Nanobody substitutions against a DUF4286 domain-containing protein

The target, a DUF4286 domain-containing protein from Bacteroidota: MIIYNVTTKITNNIHDRWLQWIKEEHIPEVMDTGLFHDFRMCRLLEQDDKEGPTYVIQYYTDTLENYHTYLQEHAPELRQKSYEQFGNQFVAFRTVMQVV

The starting binder, a 121-residue nanobody: QVQLVESGGALVQPGGSLRLSCAASGFAVSDASMRWYRQAPGKEREWVAGITGTYGYKSYEDSVKGRFTISRDDARNTVYLQMNSLKPEDTAVYYCAKRANRSNSRDGDYWGQGTQVTVSS

Predicted structure:
């Protein structure tokens, strides 16, 4: 099983709008690619949250091929939509992981 | 011409159930991202549930998860919101919306006129 892991630090001033957008718009659009069969969203605890919290969204898929298809065919558009909403007001770090 | 007509709003007792309908014309509901919103008196309109076009992925606002179900009937070109275990705080005007083909804002969305749901003893 493959996990596409997105760690995002959100500034306080966009936090509420970003939470609404991520749940209402972005996660559904990623899931509607048909390439992931589930996700989890968590807030990182025990962080320096003075400037804002950090969230992790994990998308689950069966193959690395599905992840590469997402990167090639969907990620550019979805990342552009995120940029159009928030510009540089968040920092995202992306990793791909295999369950062992 | 895109048109959305909501129906099924009613007065219902707490704990009751209600099914809202959104009849669509001018497009196929299976080709669009469809959503339910609600607006309580003195509050801003808030998202309740959504269903995507391609794979029909369903999503819900946290306070309605497990109680509300969004669905669609492609043959009737209609979207539904099944509401169970209704609470007084669910009282609102409920709106159906079609997401515009561009997803950069909600300003380009199409909206129905709304249907009133009142949960009261």
């Amino acid at each position: 099983m493959i996990i596409y892991n997105v760690t995002t630090k959100i500034t306080n001033n966009i936090h509420d709008r970003w939470l609404q957008w991520i749940k209402e718009e972005h996660i559904p659009e990623v899931m509607d690619t048909g390439l992931f069969h589930d996700f989890r969203m968590c807030r990182l605890l025990e962080q320096d949250d003075k400037e804002g919290p950090t969230y992790v969204i994990q998308y689950y898929t069966d193959t690395l091929e599905n992840y590469h298809t997402y990167l090639q065919e969907h990620a550019p558009e979805l990342r552009q939509k995120s940029y159009e909403q928030f510009g540089n007001q968040f920092v995202a770090f992306r990793t791909v992981m295999q369950v062992v | 011409q895109v048109q959305l007509v909501e129906s099924g709003g009613a007065l219902v007792q707490p704990g009751g159930s209600l099914r809202l309908s959104c009849a669509a014309s001018g497009f196929a509901v299976s080709d669009a991202s469809m959503r339910w919103y609600r607006q309580a008196p003195g509050k801003e309109r808030e998202w309740v549930a959504g269903i995507t076009g391609t794979y029909g992925y369903k999503s819900y606002e946290d306070s309605v998860k497990g109680r509300f179900t969004i669905s669609r009937d492609d043959a009737r070109n209609t979207v539904y919101l099944q509401m169970n275990s209704l609470k007084p705080e669910d009282t609102a005007v409920y709106y159906c919306a079609k997401r515009a083909n561009r997803s950069n804002s909600r300003d380009g969305d199409y909206w129905g006129q709304g249907t009133q749901v009142t949960v009261s003893s």

The site centres on a helical stretch of the target carrying K23, the acidic E24, E25 and D32, and the nonpolar P28 and M31. Residues are numbered sequentially along each chain, not by an antibody scheme. Nothing here is measured: structures and outcomes alike come from computer prediction. Each variant is compared with the parent sequence, meaning the best design up to that point.

Q: True or false: R99L in CDR3 changes predicted binding very little.

A: False; predicted binding deteriorates sharply. R99 forms a salt bridge with target E25, which uncharged leucine cannot make, and the variant has no reliable modelled placement. This suggests that the charge pair helps anchor the nanobody. R99 stays.

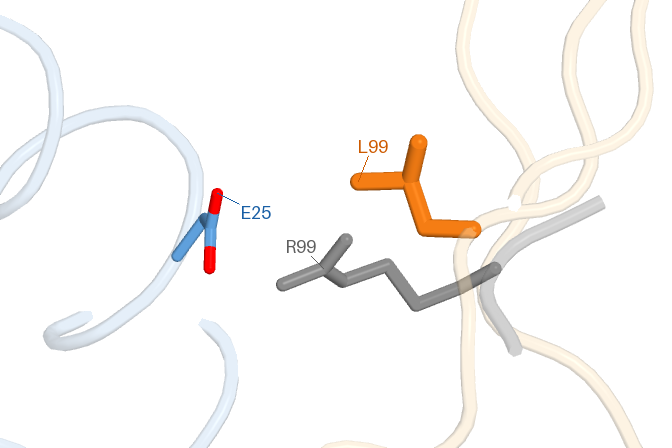
Close-up of R99L and target E25, with the old side chain in gray, the new one in orange and the target residue in blue. Dashes in these pictures mark polar contacts in a single prediction; the text counts only contacts that most of the models share.

Q: Is S59Y in CDR2 positive, negative or null for predicted affinity?

A: Null, most likely. Serine only grazes target P28, whereas tyrosine rests against both P28 and E24. However, target E24 loses its salt bridges with binder R35 and R106 and its hydrogen bond with binder Y37, while its backbone gains a hydrogen bond from R35. Gains and losses may cancel, and S59 stays.

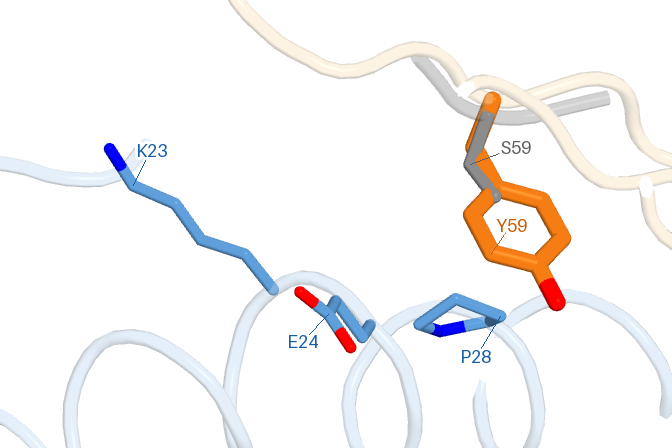
Close-up of S59Y with target K23, E24 and P28.

Q: Does G53R in CDR2 favour binding or disfavour it?

A: Favours it, in the prediction. Glycine and arginine both make only marginal contact with target D32, so the contacts do not explain the gain. Extra positive charge near an acidic surface is one possible reason. G53R joins the parent sequence.

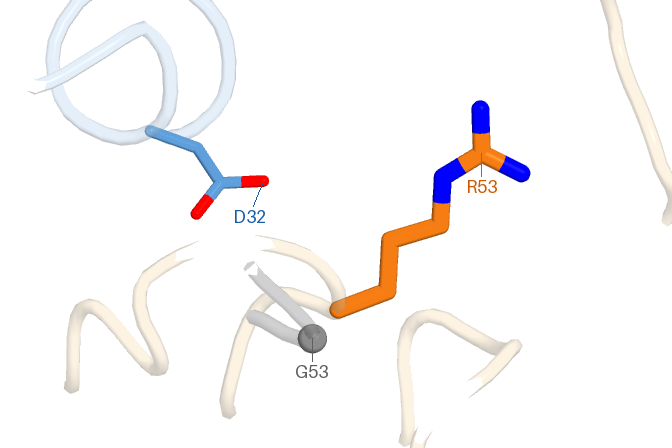
The G53R substitution, shown with target D32.

Q: How does the T54N variant, also in CDR2, compare with the parent sequence in predicted affinity?

A: It outperforms the parent. Asparagine preserves threonine's hydrogen bonding to target D32, including the backbone interaction, and also packs against that residue. Its slightly longer polar side chain probably fits the aspartate more snugly. T54N is carried forward with G53R.

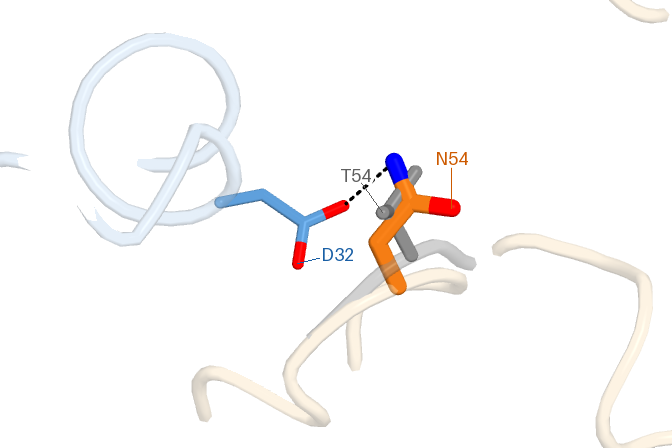
A close view of T54N and target D32.

Q: Would R35H in CDR1 be a gain or a loss for binding?

A: A large predicted loss. Arginine makes salt bridges with target E24 and E25, while the shorter, mostly neutral histidine scarcely reaches E24. Binder R99 picks up a bridge to E24, but binder R102 loses the one it has with target E77 in the parent, and binder R53 comes near the like charge of target K81. The glutamate pair seems to need arginine's reach and charge, and R35 stays.

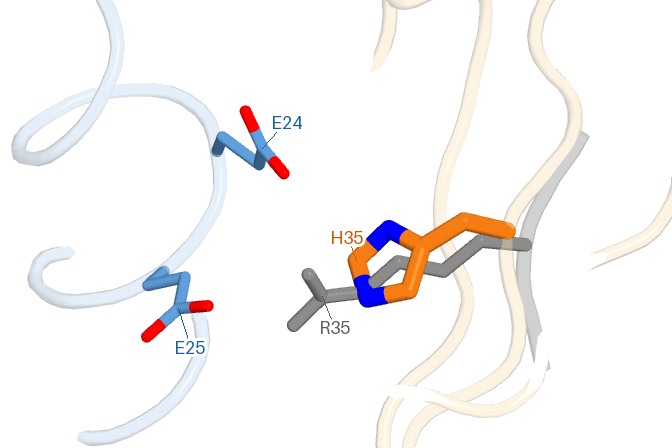
Close-up of R35H with target E24 and E25.

Q: True or false: R106H in CDR3 changes predicted binding very little.

A: True. Although R106 pairs with target E24 in the starting design, it has no consistent partner in the current parent, so there appears to be little to lose. Histidine brushes E24, and binder N104 gains a hydrogen bond to target W21. The substitution is not kept.

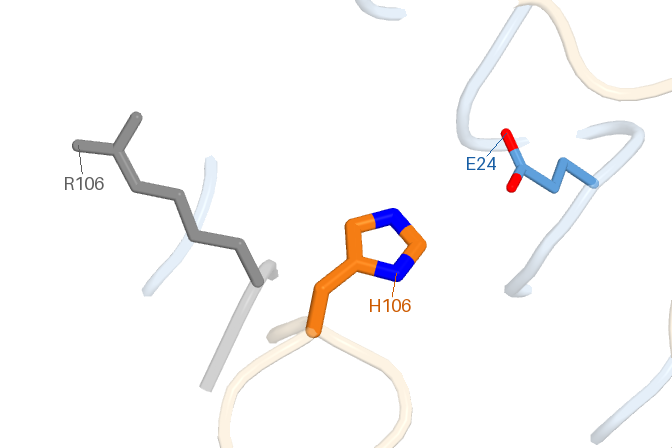
The R106H substitution, shown with target E24.

Q: Is R99E in CDR3 positive, negative or null for predicted affinity?

A: Most likely negative, by a wide margin. The salt bridge to target E25 disappears, glutamate finds no lasting contact, and the nanobody shifts. Binder Y57 gains packing with target F39, but binder R35, Y55 and R102 lose, respectively, a bridge to target E25, packing with D32 and a bridge to E77. Repulsion between acids is plausible, although the leucine result suggests that removing arginine is damaging enough. R99 stays.

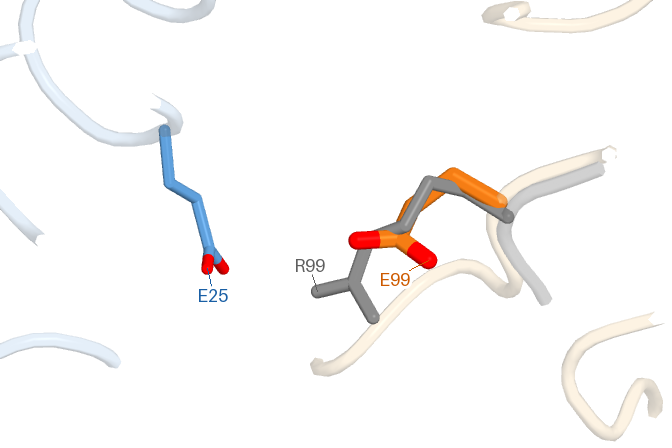
A close view of R99E and target E25.

Q: Does S59A in CDR2 favour binding or disfavour it?

A: Neither, the prediction suggests. Alanine, like serine, lies just at the edge of target K23 and P28, so the serine hydroxyl seems to contribute little. The parent sequence is unchanged.

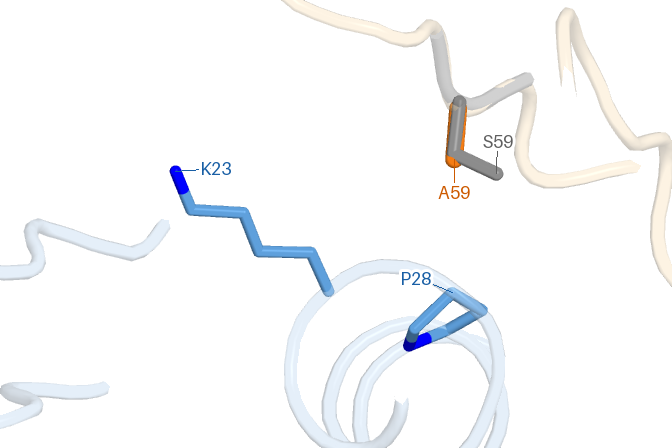
Close-up of S59A with target K23 and P28.

Q: How does the N54G variant in CDR2 compare with the parent sequence in predicted affinity?

A: It falls far short. Asparagine hydrogen-bonds to and packs against target D32, whereas the glycine variant yields no dependable bound arrangement. Glycine removes the polar side chain that both threonine and asparagine offer, and may also loosen the loop. N54 stays.

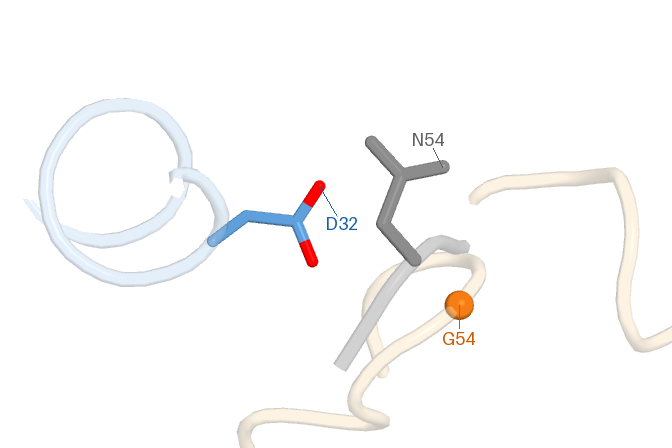
The N54G substitution, shown with target D32.

Q: Would Y57N in CDR2 be a gain or a loss for binding?

A: A predicted loss. The tyrosine ring covers target P28 and M31. With asparagine the nanobody repositions, and the new residue hydrogen-bonds to target D38 and the H37 backbone while touching F39. Binder S33 gains a hydrogen bond to target D32, binder T52 leaves D32 for M31, and binder R35 trades its salt bridge with target E24 for a backbone hydrogen bond. The new contacts apparently fail to repay those lost, so Y57 stays.

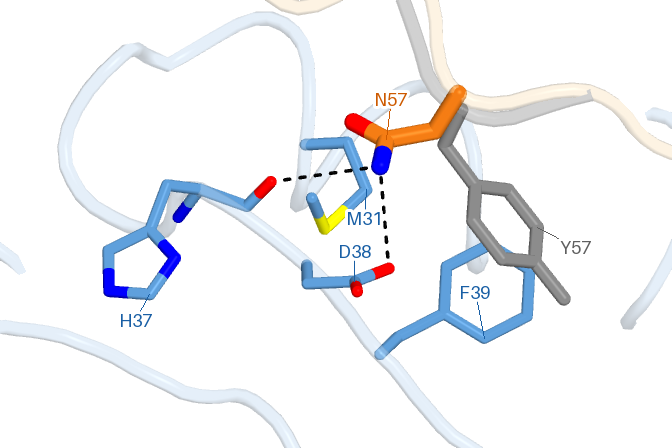
Close-up of Y57N with target M31, H37, D38 and F39, the parent binder overlaid on the variant's pose.

Q: True or false: Y57E in CDR2 changes predicted binding very little.

A: False; predicted binding deteriorates greatly. The ring that lies over target P28 and M31 is gone, and the variant cannot be placed with confidence. A carboxylate is probably a poor match for a nonpolar patch flanked by acids. The substitution is dropped.

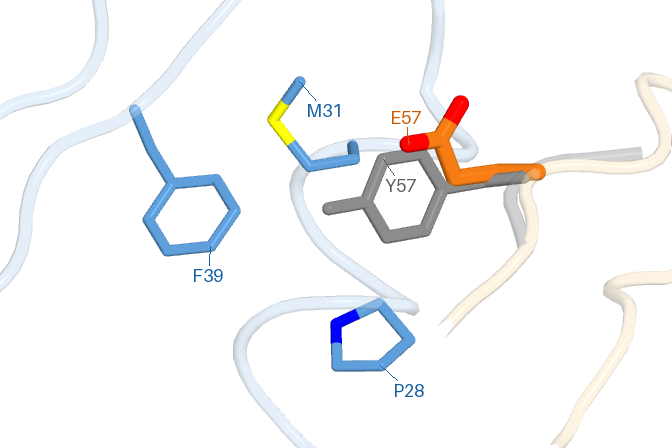
Close-up of Y57E with target P28, M31 and F39, the variant overlaid on the parent's pose.

Q: Is R102L in CDR3 positive, negative or null for predicted affinity?

A: Negative, most likely. Arginine forms a salt bridge with target E77 and lies along K81. Leucine instead contacts target E29, and binder R35 gains a hydrogen bond to the backbone of target E24. Losing the charge pair likely outweighs these additions, and R102 stays.

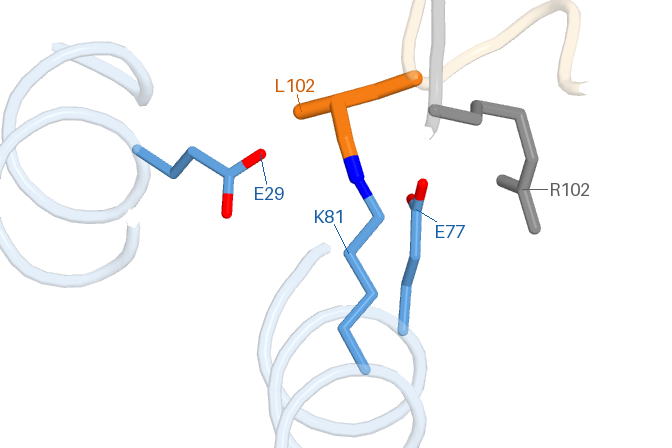
The R102L substitution, shown with target E29, E77 and K81.

Q: Does S59T in CDR2 favour binding or disfavour it?

A: Disfavours it strongly, as modelled. Threonine packs against target P28, where serine only skims P28 and K23. The contacts do not explain the drop, and neither does size alone, since the much larger tyrosine is tolerated. Branching next to the backbone may be awkward here, but that is conjecture. S59 stays.

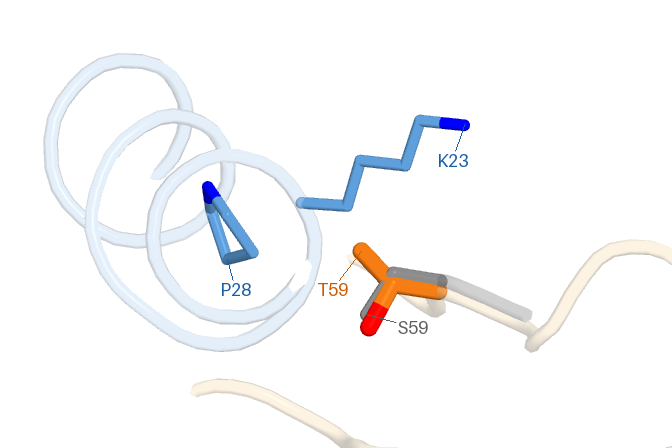
A close view of S59T with target K23 and P28.

Q: How does the G56Y variant in CDR2 compare with the parent sequence in predicted affinity?

A: It ranks far below the parent. Glycine hardly contacts target D32, yet with tyrosine no convincing complex emerges. The loop may need a backbone shape that glycine adopts easily, or may lack room for a ring. G56 stays.

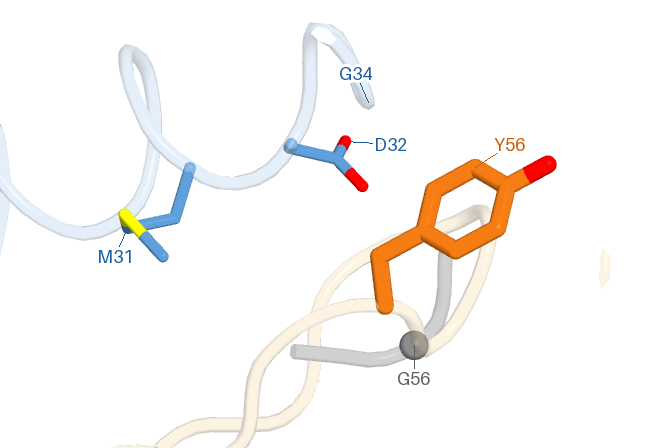
Close-up of G56Y with target M31, D32 and G34, the variant overlaid on the parent's pose.

Q: Would Y55K in CDR2 be a gain or a loss for binding?

A: Neither one, by prediction. Lysine keeps the backbone hydrogen bond to target D32 and the packing with D32 and G34, giving up only T33. The aromatic ring therefore looks dispensable, but the parent sequence retains Y55.

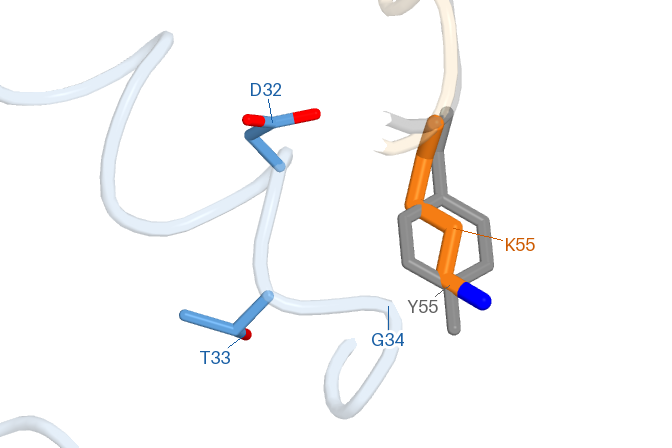
The Y55K substitution, shown with target D32, T33 and G34.

Q: True or false: N104P in CDR3 changes predicted binding very little.

A: True. Asparagine has no persistent target contact, while the proline variant gains packing with target E84 and a backbone hydrogen bond to Q85. These contacts seem to bring no net benefit, and N104 stays.

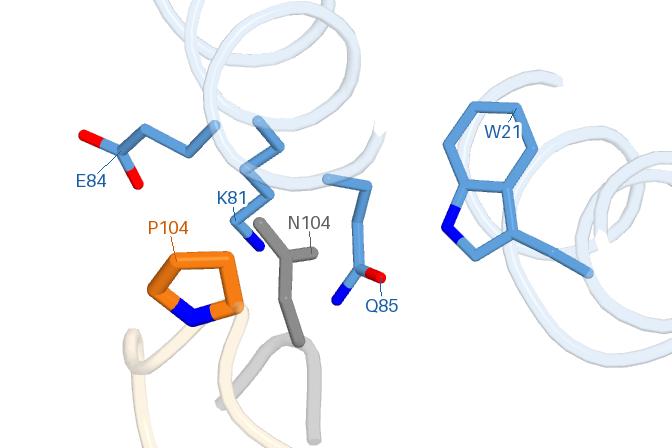
A close view of N104P with target W21, K81, E84 and Q85.

Q: Is Y57F in CDR2 positive, negative or null for predicted affinity?

A: Positive, most likely. Phenylalanine keeps the packing with target P28 and M31 and extends it to F39. Without the hydroxyl, the ring probably settles better into this nonpolar patch, which agrees with the poorer results for asparagine and glutamate. Y57F is kept.

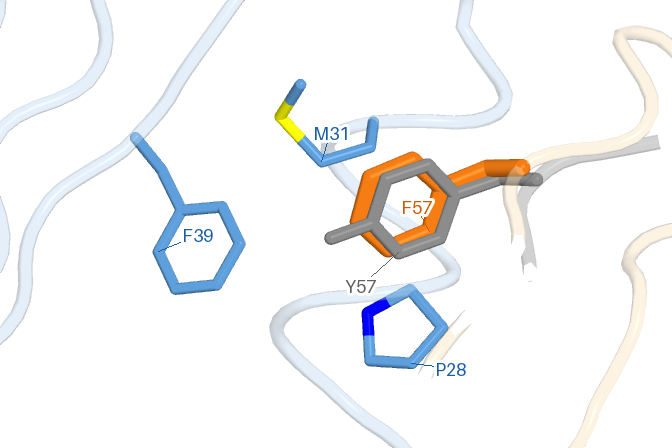
Close-up of Y57F with target P28, M31 and F39.

The best design overall combines G53R, T54N and Y57F. Its predicted binding is far better than that of the start, and its interface is modelled with moderate confidence.

Its sequence is: QVQLVESGGALVQPGGSLRLSCAASGFAVSDASMRWYRQAPGKEREWVAGITRNYGFKSYEDSVKGRFTISRDDARNTVYLQMNSLKPEDTAVYYCAKRANRSNSRDGDYWGQGTQVTVSS

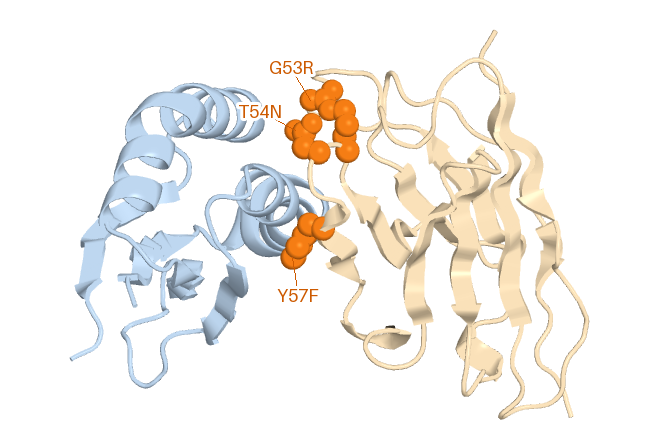
The whole final complex, with the target pale blue, the binder pale orange and the side chains that differ from the start as orange spheres.

Against this target, the predictions favour three features. The first is long, positive side chains at binder positions 35 and 99, where arginines pair with target E24 and E25. Framework residues support them, with Y37 and W47 against target E24 and D62 paired with target K23. The second is a CDR2 loop that hydrogen-bonds to target D32 through T52, N54 and a backbone interaction at position 55, with asparagine the best residue tried at 54. The third is a nonpolar aromatic ring at binder position 57, over target P28, M31 and F39.

Arginine is also preferred at binder positions 53 and 102, although neither is among the main contacts of the final model. Binder positions 55, 104 and 106 tolerate the substitutions tried. The predictions argue against replacing R35 or R99, removing the side chain at 54, putting asparagine or an acid at 57, adding a bulky ring at G56, and using threonine at 59, where serine, alanine and tyrosine perform about equally.